Interviewer: The target is methylated-DNA-protein-cysteine methyltransferase-like protein: MTMSTRRKNDKPVRPPFPGAIPTVPTSQAKRRILRDGARANELRDTAFRRIILSIPAGKVSTYGQVAAAAGYPLYHRAVARLLRTDPPDHLPWHRVLGAGGEIKLRGEPAIEQRARLKMEGVKFRGKLVNMELFEHALRAWESFD

The starting minibinder is: MSDYEEAERILKEIKEIDKTKGYEAAVEYAVKQIMEKGYLDKPTYDDALKYAKLVISTLRAQQ

Computed backbone of the complex, before any changes:
């Protein structure tokens, strides 16, 4: 129930050049993508999970950072949706929070997030994580030089 | 009405401004969109600026 598949998506296939992405599809390809929306969401969600797994213990990143690093800038709502619906035990969901260090969850999940972060040594200034010390800068989906 | 159609439109405009008017103009446009369209919850200017720069660097890396 947690992850739908075993570790087949541990690492993406590395392209030979940055930005080696498919060309913008034609209208026919666009209709196919829309019909396959659940599949496209799963590909996107897989990319989000991979980025979230890369956040070290004791560090945090924002929903926007995760979305952009996964190759989906401005898709932070899709990251939030994933984390509301995915089991927490296999994904360090607690290391993802709002801009400025804000815990966006409410109720018991918010309490759990704060507790997990404190156990990892993350410090708060009031309700906000001290982002100057604990923010992990995520790079685009692959950093190559 | 798709949540992502507006995002895709904004991303295309950012790319065009970056290409034709340069980075600083693209950042300015992106900051305005982030603040006006609610891409961050109640952002400070500095929050929006940081996210705008991340968006543009990601778009450039995808090219």
């Amino acid at each position: 129930m947690t992850m739908s598949t075993r570790r087949k998506n541990d690492k993406p296939v590395r392209p030979p050049f940055p930005g080696a992405i498919p060309t913008v599809p034609t209208s026919q390809a666009k209709r196919r993508i829309l019909r396959d929306g659940a599949r496209a969401n799963e590909l996107r969600d897989t990319a989000f999970r991979r980025i979230i797994l890369s956040i070290p213990a004791g560090k945090v990143s924002t929903y926007g950072q995760v979305a952009a690093a996964a190759g989906y800038p401005l898709y932070h709502r899709a990251v939030a949706r994933l984390l509301r619906t995915d089991p927490p035990d296999h994904l360090p969901w607690h290391r993802v929070l709002g801009a400025g260090g804000e815990i966006k969850l409410r109720g018991e999940p918010a309490i759990e997030q704060r507790a997990r972060l404190k156990m990892e040594g993350v410090k708060f200034r009031g309700k906000l994580v001290n982002m100057e010390l604990f923010e992990h800068a995520l790079r685009a989906w692959e950093s190559f030089d | 009405m798709s949540d992502y159609e507006e995002a895709e439109r904004i991303l295309k405009e950012i790319k065009e401004i970056d290409k034709t008017k340069g980075y600083e103009a693209a950042v300015e446009y992106a900051v305005k969109q982030i603040m006006e369209k609610g891409y961050l919850d109640k952002p400070t200017y500095d929050d929006a600026l940081k996210y705008a720069k991340l968006v543009i660097s990601t778009l450039r890396a995808q090219q």

All structures and effects on binding here are computed predictions, not laboratory measurements.

How does the first candidate, L11I with Y51W, fare?

Designer: It ranks lower than the start. The binder's Leu11, in helix 1, rests on target Pro73 and Leu74. Its Tyr51, in helix 3, touches target Gly64 and Leu74 and hydrogen-bonds to the Leu74 backbone. Reshaping both may spoil the fit around that loop, but the candidate cannot be placed reliably, so its contacts are unknown.

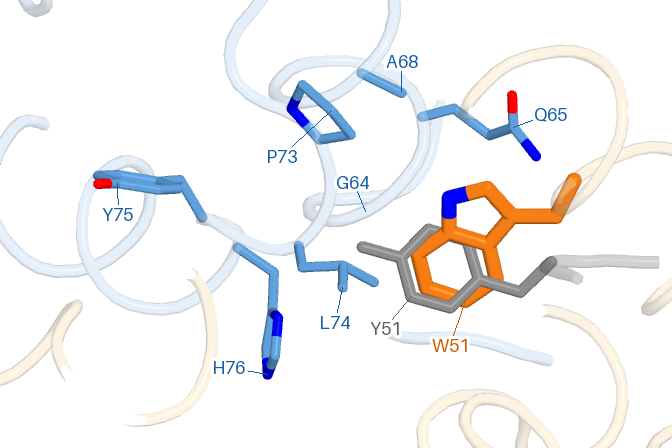
Y51W near target Gly64, Leu74 and His76, with the old side chain gray, the new one orange and target residues blue. In every panel, a dashed line is a polar contact in that particular model; some don't hold up in repeat predictions, and the text doesn't count them.

Interviewer: What about K50E, in helix 3?

Designer: It is predicted to be tolerated, without gain. The salt bridge to target Glu135 disappears and glutamate finds no steady partner, which suggests that bridge contributes little.

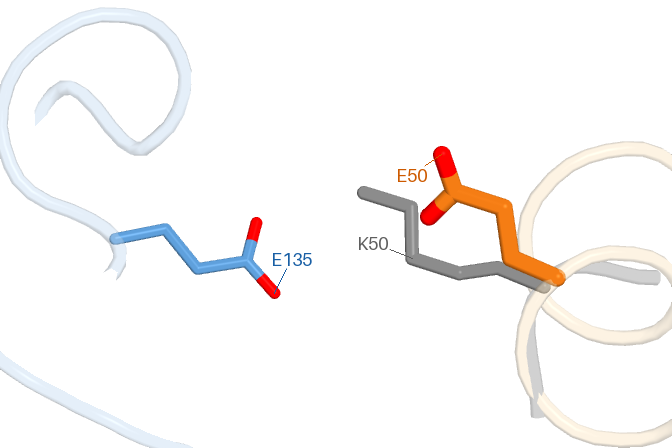
K50E beside target Glu135.

Interviewer: And E8L, in helix 1?

Designer: Predicted affinity decreases. Glutamate hydrogen-bonds to target Tyr75, which a leucine side chain cannot do. No dependable bound structure emerges, though, so the cause is uncertain.

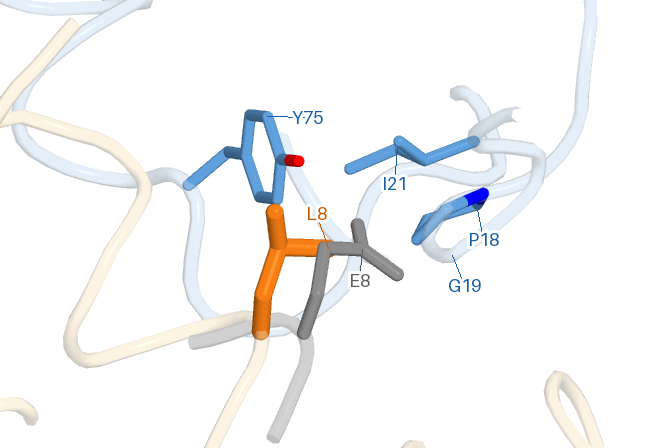
E8L with target Pro18, Ile21 and Tyr75.

Interviewer: What does D3Y do, near the start of that helix?

Designer: It is predicted to boost binding greatly, giving the best design so far. Aspartate forms a salt bridge with target Arg77. Tyrosine instead lies against target Tyr75 and Arg77 and hydrogen-bonds to the backbone of Leu74, His76 and Arg77. This mix of ring packing and polar bonding probably outweighs losing both the bridge and binder Tyr39's contact with target Leu74.

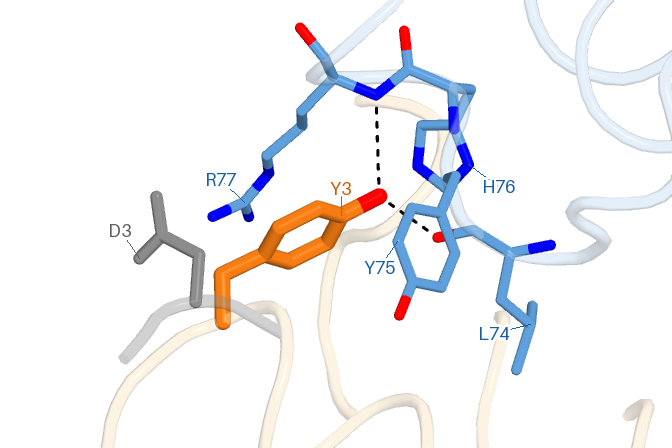
D3Y with target Leu74, Tyr75, His76 and Arg77.

Interviewer: From there, what happens with Y3E, L40A and D47L?

Designer: The combination is computed to be unfavorable. Glutamate trades the tyrosine's contacts for a salt bridge to target Arg81. In the binder's loop, Ala40 hardly reaches target Ala99, where leucine made contact, while Leu47 in helix 3 keeps target Ala99 and adds Gly100. Losing the ring is a plausible cause, but it is not isolated.

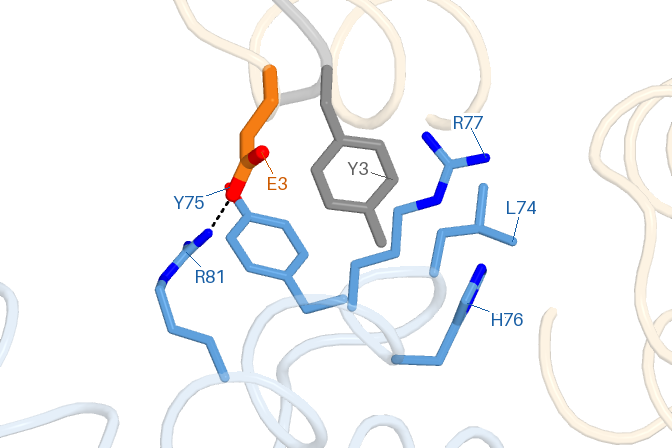
Y3E with target Tyr75, Arg77 and Arg81.

Interviewer: How about K42Y, in the binder's loop?

Designer: It ranks lower than the best design so far. Lysine has no lasting contact, whereas tyrosine reaches target Ala99. However, the binder shifts and its Tyr51 stops packing against target His76, which may cost more than the new contact gives.

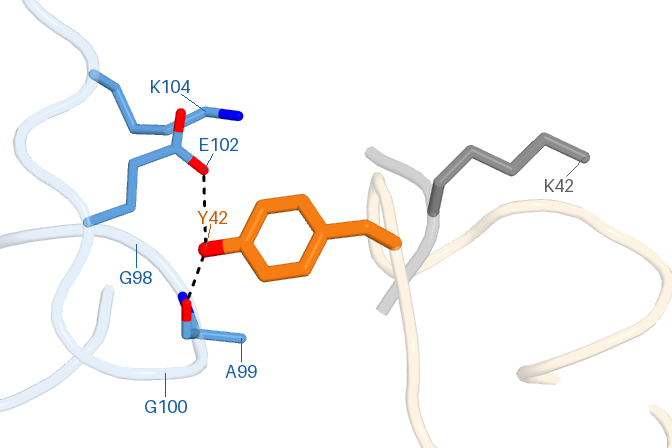
K42Y near target Ala99, Gly100 and Lys104.

Interviewer: And Y4D, in helix 1?

Designer: This is predicted to diminish binding. Tyrosine touches target Tyr75 and Ala78 and hydrogen-bonds to Arg81. Aspartate keeps Tyr75 and forms salt bridges with target Arg44 and Arg81. The binder moves, however. Despite some gains elsewhere, its Tyr3 loses bonds to the target backbone at His76 and Arg77, and its Asp47 leaves target Ala99.

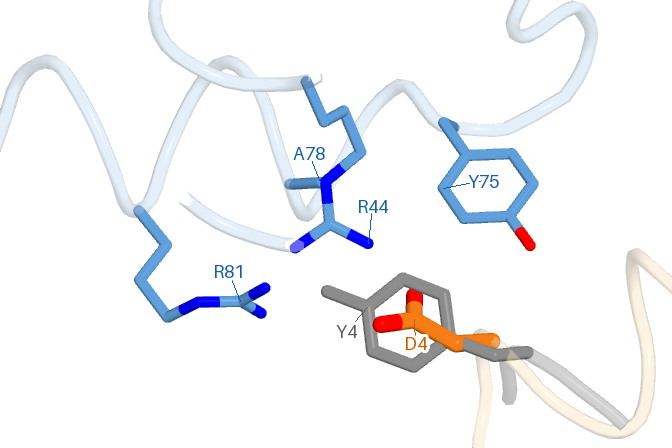
Y4D with target Arg44, Tyr75 and Arg81.

Interviewer: What does Y4W give at the same position?

Designer: Predicted affinity decreases sharply. The binder repositions, and tryptophan abandons the tyrosine's partners for target Tyr63, His76, Arg77, Ala80 and Lys104. Binder Tyr3 loses the same backbone bonds, and binder Glu8 stops packing against target Tyr75. The larger ring may not fit the original site.

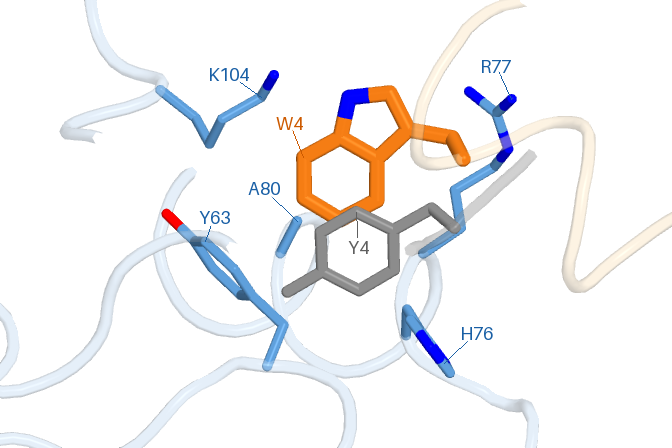
Y4W, with the old binder laid onto the new pose, near target Tyr63, His76 and Arg77.

Interviewer: What about Y4D and K42Y together?

Designer: The pair is computed to be favorable, and both carry forward, although each alone ranks lower. Binder Asp4 pairs with target Arg44 and keeps Tyr75, binder Tyr42 reaches target Ala99, and binder Ala7 gains target Tyr75. Neither substitution's earlier shift recurs, so perhaps together they add contacts without displacing the binder. Its Tyr3 loses its bonds to the target backbone here too, so those appear dispensable.

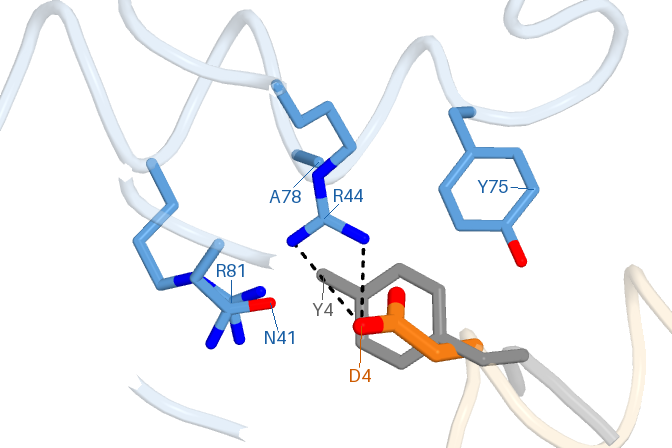
Y4D with target Asn41, Arg44 and Tyr75.

Interviewer: How do L40F and D41V fare in the loop?

Designer: They are predicted to be very damaging. Binder Leu40 grazes target Lys104 and binder Asp41 forms a salt bridge with it, but neither replacement holds a contact. The binder shifts, its Asp47 losing target Ala99 and its Tyr51 losing target His76. Hydrophobic side chains may be a poor match for this positively charged patch.

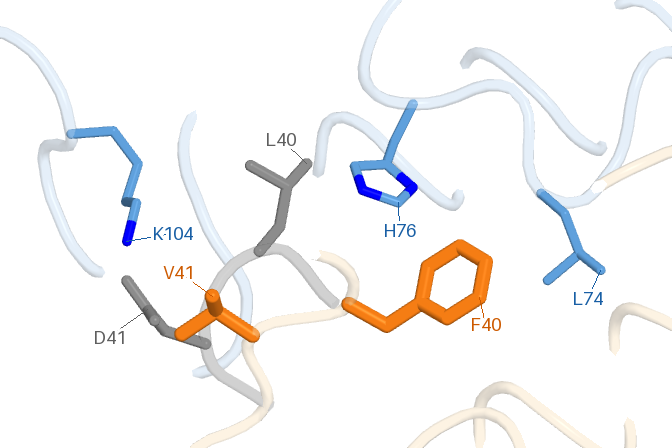
L40F and D41V, with the old binder laid onto the new pose, near target Leu74, His76 and Lys104.

Interviewer: And L40F with D47N and L54V?

Designer: That candidate ranks far lower. Binder Phe40 meets target Ala99, while binder Asn47 loses it. In helix 3, Leu54 sits against target Gln65 and Ala68, but the shorter valine contacts target Ala140 and Trp141 instead. Losing that helix packing could matter, though any of the three substitutions might be responsible.

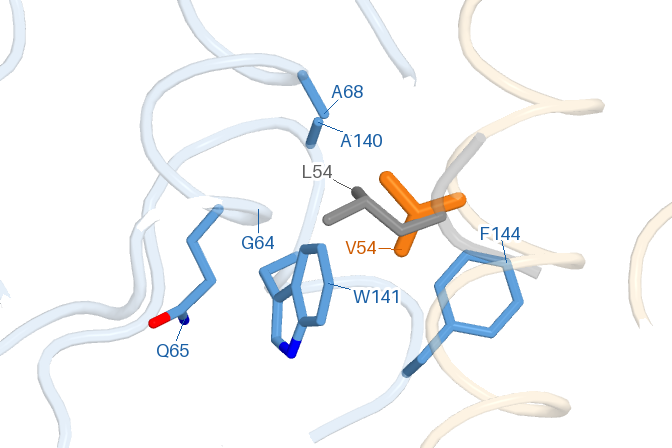
L54V with target Gln65, Ala68, Ala140 and Trp141.

Interviewer: What comes of A7L, I34L and L40K?

Designer: Predicted affinity increases, making this the best design so far. Binder Leu7 covers target Leu74 and Tyr75, where alanine reached only Tyr75. Leu34, in helix 2, remains peripheral. Binder Lys40 bonds through its backbone to target Lys104, and binder Asp41 switches its salt bridge from Lys104 to target Arg77. The credit belongs to the set.

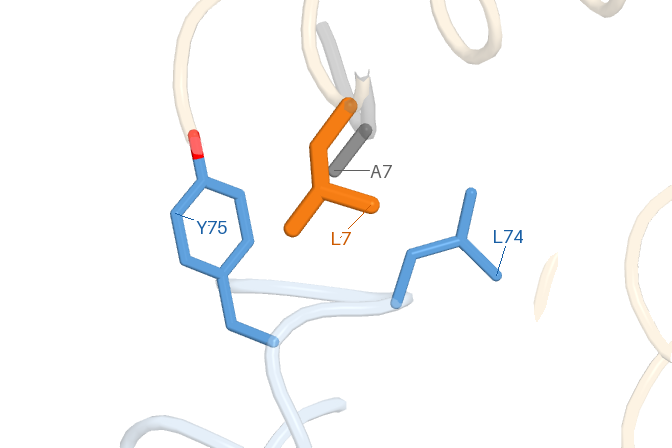
A7L beside target Leu74 and Tyr75.

Interviewer: What about L11F, L34R and D47F?

Designer: They are computed to be strongly unfavorable, with no trustworthy placement on the target. Beforehand, binder Leu11 contacts target Pro73 and Leu74, binder Leu34 skims Leu74 and His76, and binder Asp47 meets target Ala99. All three replacements are bulkier, so crowding is possible.

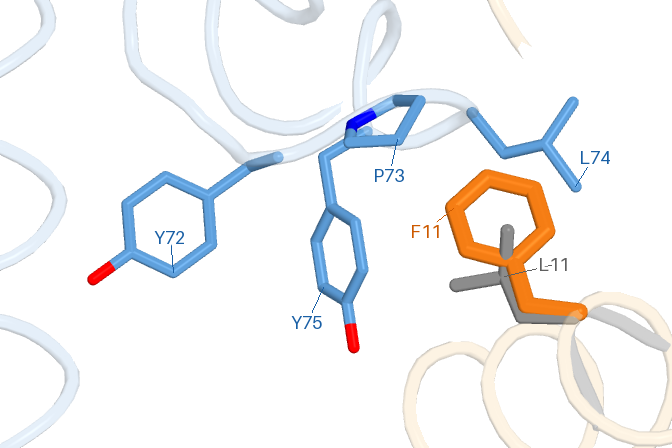
L11F, laid onto the earlier design's pose, near target Pro73 and Leu74.

Interviewer: How does L7Y compare?

Designer: It ranks lower. Tyrosine keeps target Leu74 but loses Tyr75, although binder Tyr3 gains a hydrogen bond to target Arg77. The ring may be too large to settle against both residues as leucine does.

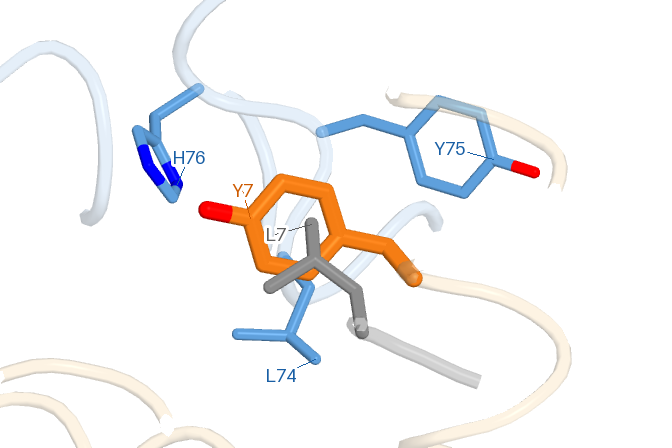
L7Y with target Leu74, Tyr75 and His76.

Interviewer: And E8R, next to it?

Designer: Predicted affinity is essentially unchanged, so glutamate stays. Arginine gives up the hydrogen bond to target Tyr75 and only brushes it. Binder Tyr3 gains contact with Tyr75 and a bond to the backbone of target Ala78, which may compensate.

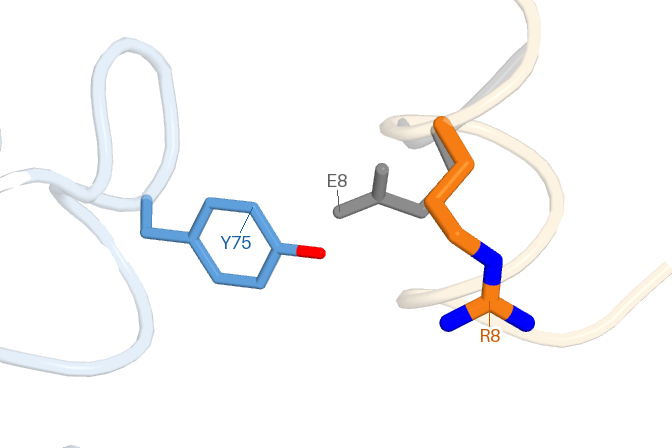
E8R beside target Tyr75.

Interviewer: What happens with L7A, E24K and K40G?

Designer: They are predicted to be tolerated, but are not kept. Binder Ala7 now touches both target Leu74 and Tyr75, and position 24 in helix 2 stays off the interface. Binder Gly40 loses the bond to target Lys104. Gains elsewhere, including a salt bridge from binder Asp4 to target Arg81, may balance that.

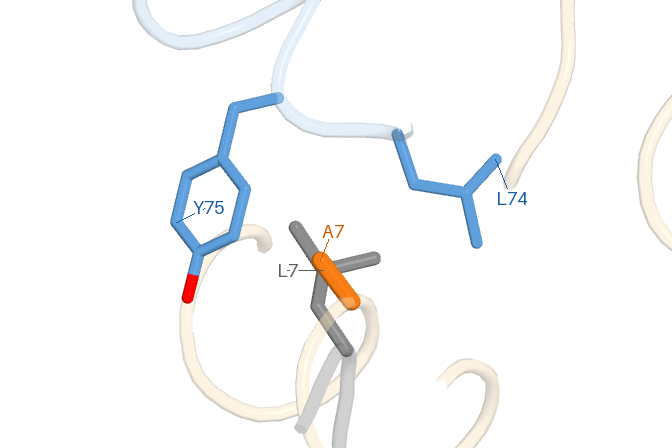
L7A with target Leu74 and Tyr75.

Interviewer: And Y42Q, in the loop?

Designer: It ranks about the same, so tyrosine stays. The ring lies against target His76 and Ala99, whereas glutamine scarcely reaches Ala99. The loop may compensate: binder Pro43 picks up Ala99, and the backbone of binder Gly38 bonds to target Arg77.

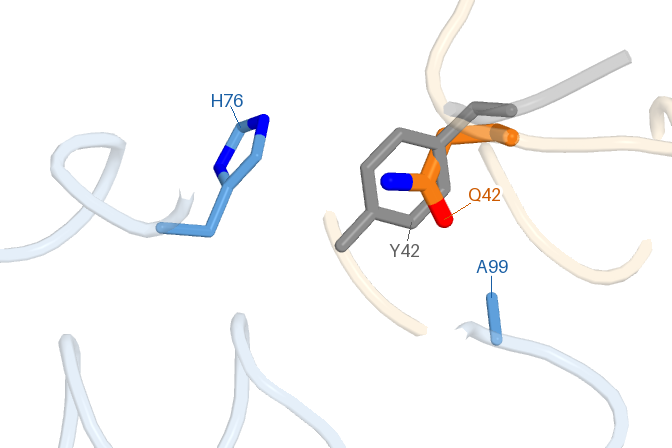
Y42Q, with the old binder laid onto the new pose, near target His76 and Ala99.

Interviewer: Which design is best overall?

Designer: The one carrying D3Y, Y4D, A7L, I34L, L40K and K42Y, which ranks far higher than the start and has a confidently predicted interface: MSYDEELERILKEIKEIDKTKGYEAAVEYAVKQLMEKGYKDYPTYDDALKYAKLVISTLRAQQ

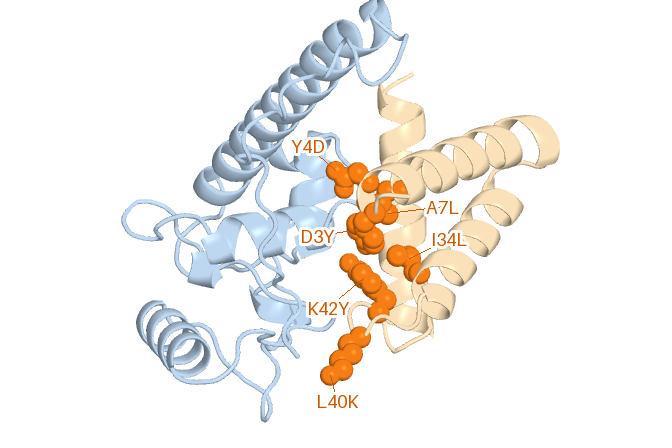
The final complex, with the target pale blue, the binder pale orange and side chains that differ from the start as orange spheres.

Interviewer: What does this target want from a binder?

Designer: The predictions favor hydrophobic cover for the target's Pro73, Leu74 and Tyr75, supplied by binder Leu7, Ile10, Leu11 and Val55. Binder Tyr51 adds packing and hydrogen bonds at target Leu74 and His76, and binder Leu54 covers target Gln65 and Ala68.

Around that core, they favor aspartates at binder positions 4 and 41, facing target Arg44 and Arg77, though Y4D helps only when introduced with K42Y. Tyrosine at binder position 3 gives the clearest single gain, yet has no steady contact in the final model, so its later role is unexplained. Binder position 7 accepts leucine or alanine, position 8 takes glutamate or arginine, and position 50 tolerates charge reversal.

On the binder, the predictions argue against tryptophan at 4, tyrosine at 7 and leucine at 8. From combined substitutions only, they also discourage reshaping Leu11, Tyr51 or Leu54, or making positions 40 and 41 both hydrophobic.